# Varying a minibinder against a Mn-dependent transcriptional regulator

The target is a Mn-dependent transcriptional regulator from the Terrabacteria group.

Target sequence: MSLVLHESAEMYLETIYLLQQRSDNVRAVDIAAEMGFSKPTISEWMGKLKKEGLISAAANGSIILSEHGEKIAQSIYERHTVLNQIFQLIGVSPDVAVHDACRIEHYISDETFKCLKVYFADALKDAPQEEDESETK

Starting binder: GLAEAHRRFRQGARRVRRELRRFRRDVGGMSPEEAARAFDDVENNMYDVLLSANDADEEAEIDRLLAIFHAIYLRYLRAQGLDPALLYRRQ

Here is the predicted structure of the unmutated complex.
Amino acid sequence: MSLVLHESAEMYLETIYLLQQRSDNVRAVDIAAEMGFSKPTISEWMGKLKKEGLISAAANGSIILSEHGEKIAQSIYERHTVLNQIFQLIGVSPDVAVHDACRIEHYISDETFKCLKVYFADALKDAPQEEDESETK
Amino acid sequence: GLAEAHRRFRQGARRVRRELRRFRRDVGGMSPEEAARAFDDVENNMYDVLLSANDADEEAEIDRLLAIFHAIYLRYLRAQGLDPALLYRRQ
Repeated sequence: MSLVLHESAEMYLETIYLLQQRSDNVRAVDIAAEMGFSKPTISEWMGKLKKEGLISAAANGSIILSEHGEKIAQSIYERHTVLNQIFQLIGVSPDVAVHDACRIEHYISDETFKCLKVYFADALKDAPQEEDESETK
Repeated sequence: GLAEAHRRFRQGARRVRRELRRFRRDVGGMSPEEAARAFDDVENNMYDVLLSANDADEEAEIDRLLAIFHAIYLRYLRAQGLDPALLYRRQ
């Protein structure tokens, strides 16, 4: 997976994963609406993800994460959760913490993220859990 | 299997072809708001079928339908004196 595809793929895979927590029928149009992107742009990226083996499509247009695609989505979702908790632990307000976590989670290296998890390990045991969100600001 | 996947694509392709024909027949009598909603619905279905395509020939089939469908809507917009850019920003 190329560097550019990796970062963009994470964004789309996480979006699919999160939408699937709210619906059992996530279509490309739902992703376009959620992200505010054009339908041709989403169609192009879904085709790329399909060719990379990260998603497939059911006959009704529902998007299915592959095992590999789901693993990536779950990993980036963990980053979201942990970064959000860390930001709140250091005193950032909940709304700002969620926003900043969303902005950083796709660009932070694995090394940096793992070090943050280790450094905050004890504090994270009791950190607040992110509530079910149908929208991300 | 692969035979089942091609059958599912063909069912979707037949459905969007019928929707395209119905839109072409009916759009001239629609208000701009009605036309935009109908266009949006059919376009969404075409993109769903495109994603279900199993090979390059099936992809090309839907790409051609999208091109035809877009041309029909652009012709409608011009006939109504509306901005062609509405193809890309319908609300």

All structures and binding effects here are computed rather than measured, so they may be mistaken.

## Round 1: L50K

Problem: What happens when L50K puts a positive charge on the binder's second helix?

Solution: The change is predicted to stabilize the complex, and this variant becomes the parent, the design that further changes build on. Both side chains only graze target S43, so the contacts do not explain the gain.

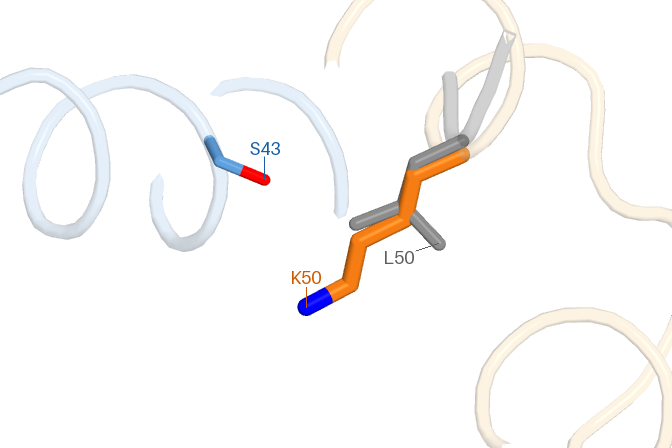
L50K beside target S43, with the old side chain gray, the new one orange and the target's residues blue. Here and below, any dashes link polar atoms that lie close in one sampled model; a bond that most other predictions lack is treated as absent in the text.

## Round 2: R8M+E43Q

Problem: R8M+E43Q removes charges from helices 1 and 2. How does the complex respond?

Solution: Strong destabilization is predicted, so the parent stays. Binder M8 rests on target A59 as arginine does, but Q43 loses the salt bridge to target K39. New contacts from binder R90 to target F37 and the G36 backbone do not compensate. The lost bridge may contribute, though the changes are not tested separately.

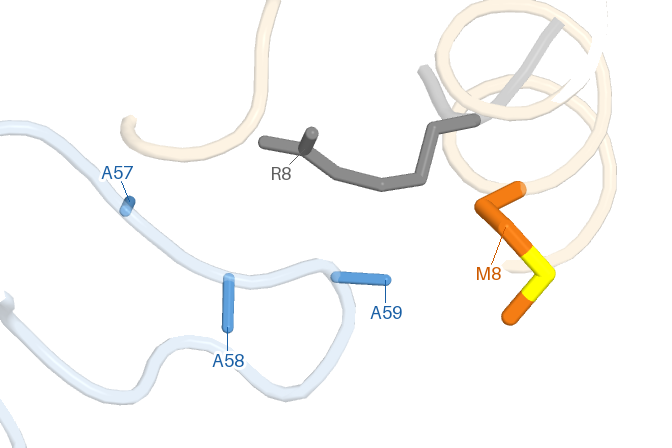
R8M with target A57, A58 and A59.

## Round 3: R8P+N44L

Problem: What does R8P+N44L do in the same helices?

Solution: The pair is predicted to destabilize the complex greatly and is dropped. Binder P8 hardly reaches target A59, while L44 stays against target V29 but loses the hydrogen bond to K39. That loss, proline's tendency to break helices, or both could be responsible.

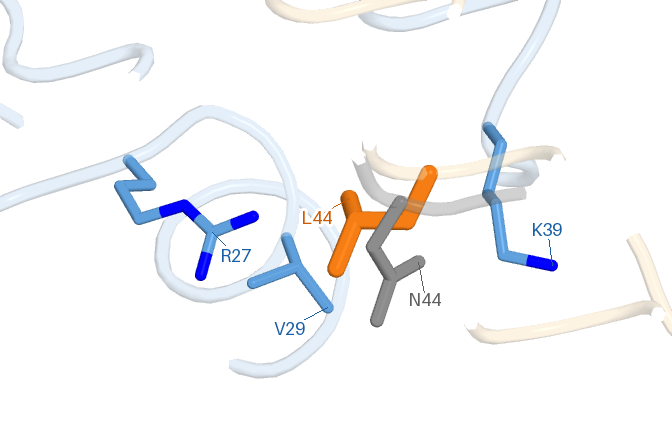
N44L with target R27, V29 and K39.

## Round 4: Y47F

Problem: Y47F removes a hydroxyl from helix 2. What follows?

Solution: The modelled complex is destabilized, and tyrosine stays. Either ring lies against target K39, P40 and S43, so the contacts leave the loss unexplained. The hydroxyl may suit these partly polar surroundings.

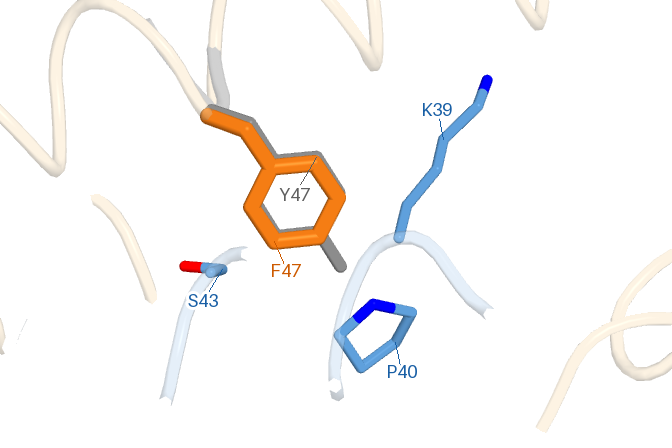
Y47F with target K39, P40 and S43.

## Round 5: N44Y

Problem: How does the binder fare when N44Y adds an aromatic ring to helix 2?

Solution: A large predicted destabilization leaves the parent in place. Binder N44 sits against target V29 and hydrogen-bonds to K39. Tyrosine cannot be placed reliably, so crowding is only a possible explanation.

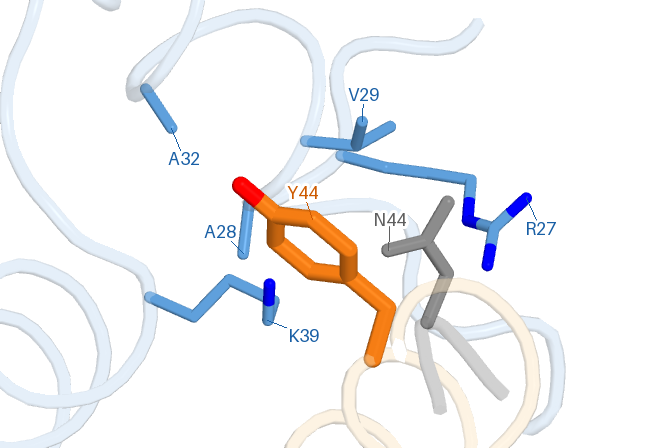
N44Y with target R27, A28, V29, A32 and K39.

## Round 6: Y47R

Problem: What if Y47R exchanges a ring for a flexible, positive side chain?

Solution: This is predicted to destabilize the complex severely and is not kept. Arginine's position is uncertain. It may fail to replace the ring's packing against target K39, P40 and S43, and K39 could repel it.

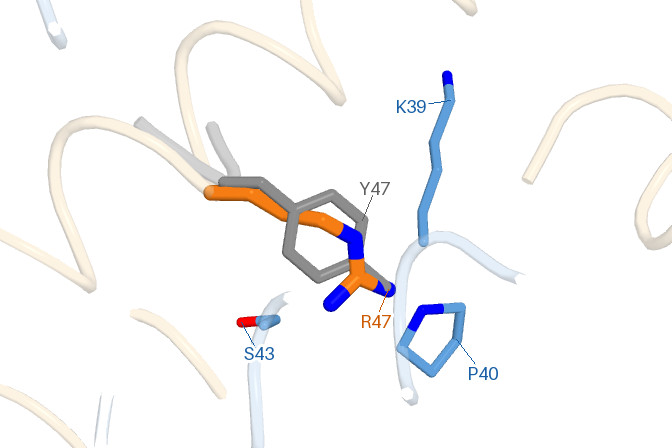
Y47R with target K39, P40 and S43.

## Round 7: L51H

Problem: L51H introduces a polar ring late in helix 2. What is the effect?

Solution: The complex is predicted to be much less stable, so leucine remains. Binder L51 nestles against target M46, A57 and I63. Histidine keeps M46 and the backbone hydrogen bond to target K50, but trades A57 and I63 for packing and a hydrogen bond with target S43. Elsewhere, binder K50 gains a hydrogen bond to that serine, and binder N45 loses its bond to target R27. The new polar contacts probably cannot repay the lost hydrophobic packing.

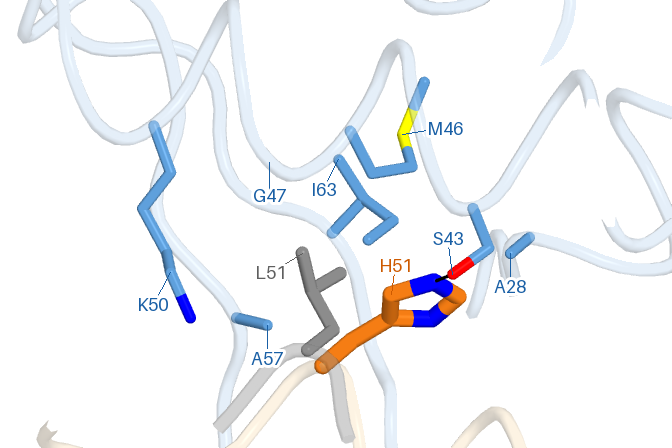
L51H with target residues including S43, M46, K50, A57 and I63.

## Round 8: R8I+R90N

Problem: What comes of R8I+R90N, which replaces arginines in helix 1 and the binder's tail?

Solution: Together they are predicted to stabilize the complex, and both enter the parent. Binder I8 keeps the packing against target A59. Binder R90 brushes target S38, while N90 brushes S38 and K39. Less positive charge near K39 may help, but neither change can be credited alone.

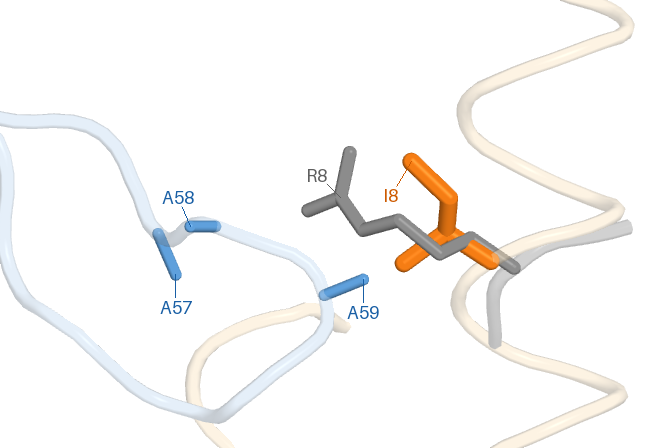
R8I with target A57, A58 and A59.

## Round 9: N45H

Problem: N45H swaps an amide for an imidazole on helix 2. How does it compare?

Solution: It is predicted to destabilize the complex and is set aside. Binder N45 hydrogen-bonds to target R27, whereas histidine makes only faint contact, which plausibly explains the loss.

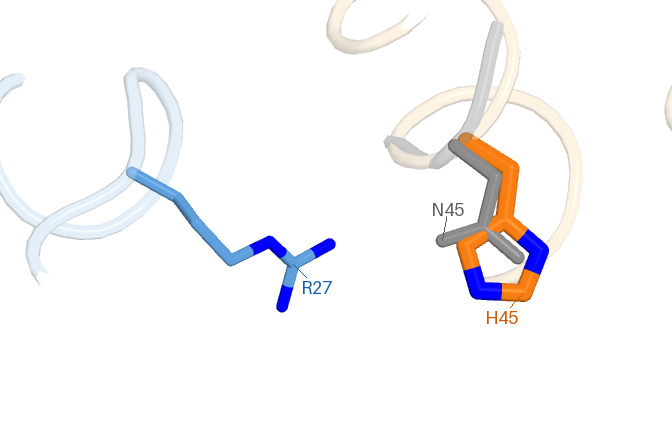
N45H with target R27.

## Round 10: Y47D

Problem: What does a short, acidic side chain do in Y47D?

Solution: The prediction is a sharply destabilized complex, and the parent stands. Aspartate has no dependable modelled position. Any attraction to target K39 apparently cannot replace the ring's contact with K39, P40 and S43.

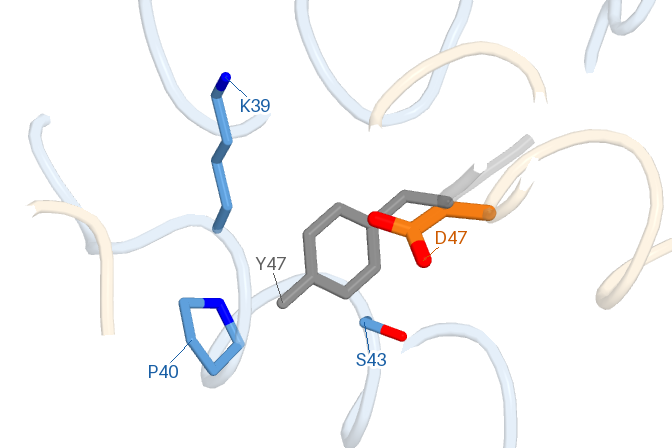
Y47D with target K39, P40 and S43.

## Round 11: Y47A

Problem: How about Y47A, which makes the same position small and neutral?

Solution: Alanine is also predicted to destabilize the complex greatly, so Y47 stays. The geometry is uncertain, but a methyl group is probably too small to cover target K39, P40 and S43.

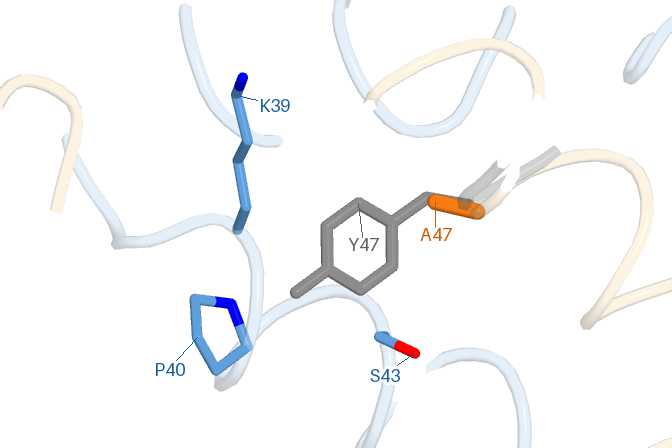
Y47A with target K39, P40 and S43.

## Round 12: E43Q+Q91A

Problem: E43Q+Q91A neutralizes an acid on helix 2 and shortens the binder's last side chain. What results?

Solution: Predicted destabilization rules the pair out. Binder Q43 again loses the salt bridge to target K39, and A91 gives up Q91's packing against target P40. Either loss could matter.

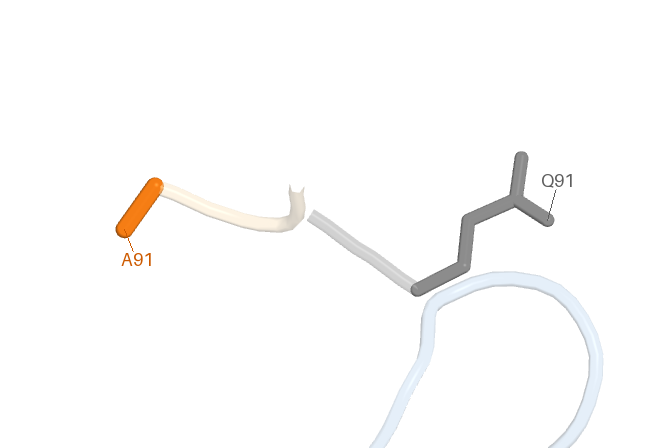
Q91A, with the old binder laid onto the new pose and no target residue near enough to draw.

## Round 13: E43D

Problem: What happens when E43D shortens that acid?

Solution: Predicted stability is essentially unchanged, and the parent is retained. Binder D43 preserves the salt bridge to target K39, although binder Q91 comes off target P40. Charge seems to matter more than length here.

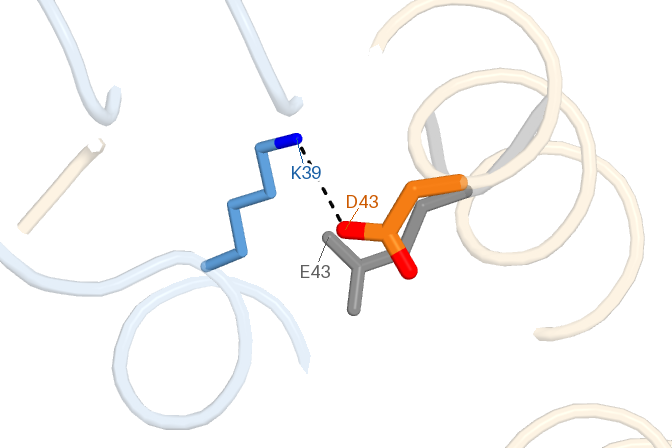
E43D with target K39.

## Round 14: S52L

Problem: S52L places a larger, nonpolar side chain at the end of helix 2. How does it fare?

Solution: Leucine is predicted to stabilize the complex and joins the parent. Binder S52 only skims target K50 and A57, whereas L52 settles against A57 and A59. Covering these alanines probably buries more hydrophobic surface.

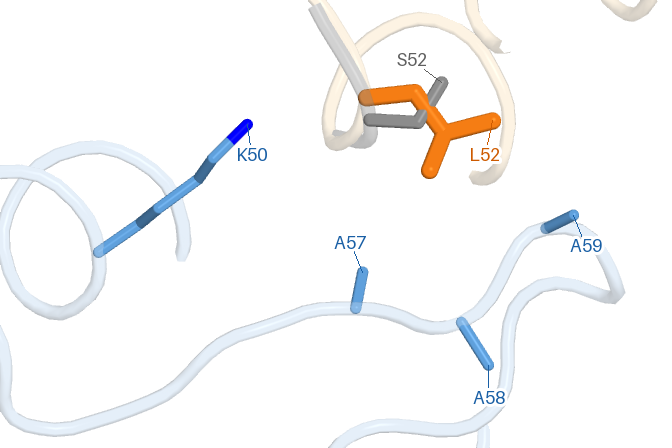
S52L with target K50, A57, A58 and A59.

## Round 15: Q80H

Problem: What is the effect of Q80H on helix 3?

Solution: The computed complex is about as stable as before, and Q80 stays. Consistent with that, neither side chain makes lasting contact with the target.

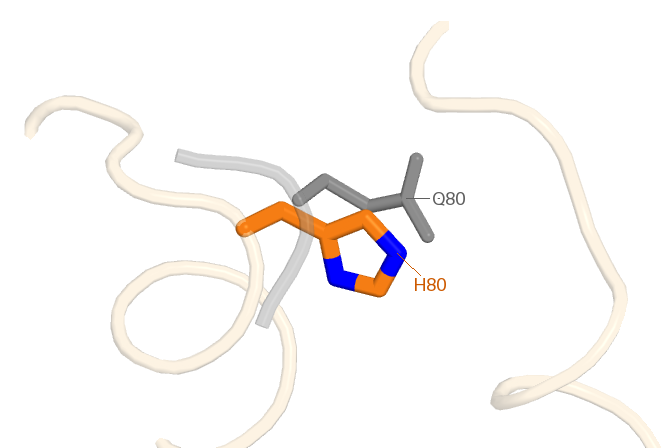
Q80H, with no target residue near enough to draw.

## Round 16: D40Q

Problem: D40Q replaces an acid on helix 2 with an amide. What follows?

Solution: Stability is predicted to hold roughly level, so the parent keeps D40. Its salt bridge to target K39 dwindles to a light touch with glutamine. The bridge may be dispensable because binder E43 also pairs with that lysine.

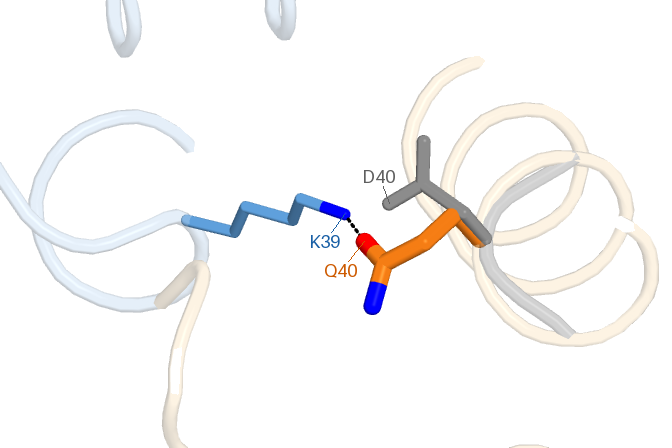
D40Q with target K39.

## L50K+R8I+R90N+S52L

The best design is the round 14 variant, predicted to form a far more stable complex than the starting binder, with a confidently modelled interface.

Final binder: GLAEAHRIFRQGARRVRRELRRFRRDVGGMSPEEAARAFDDVENNMYDVKLLANDADEEAEIDRLLAIFHAIYLRYLRAQGLDPALLYRNQ

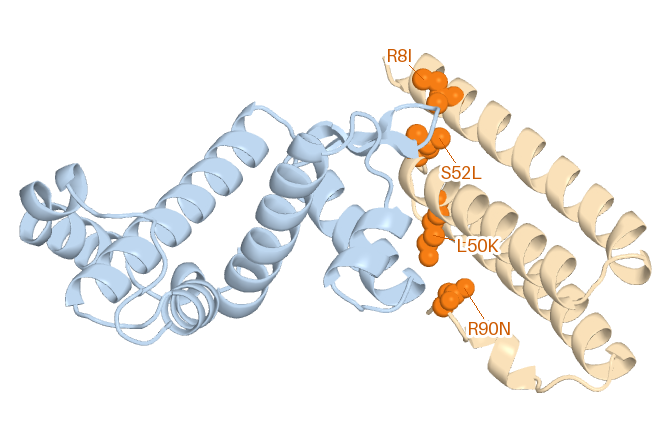
The final complex, with the target pale blue, the binder pale orange and side chains that differ from the start as orange spheres.

## What this target wants from a binder

The predictions favor an interface carried by binder helix 2. Its packing calls for tyrosine at 47 against target K39, P40 and S43, leucine at 51 against target M46, A57 and I63, and leucine at 52 over target A57 and A59.

Around these, the models favor small amides at binder 44 and 45, hydrogen-bonded to target K39 and R27 respectively. Either acid serves at binder 43, while the acid at 40 appears optional. Binder D48 forms a salt bridge with target R27, and the backbone of binder A53 bonds to target K50, though neither position is varied. At the binder's edges, K50 is favored, as are I8 and N90 together.

The predictions argue against replacing binder Y47, even with phenylalanine, and against tyrosine at 44 or histidine at 45 or 51. Neutralizing E43, leucine at 44 and proline in helix 1 also look risky, although that evidence comes only from paired changes.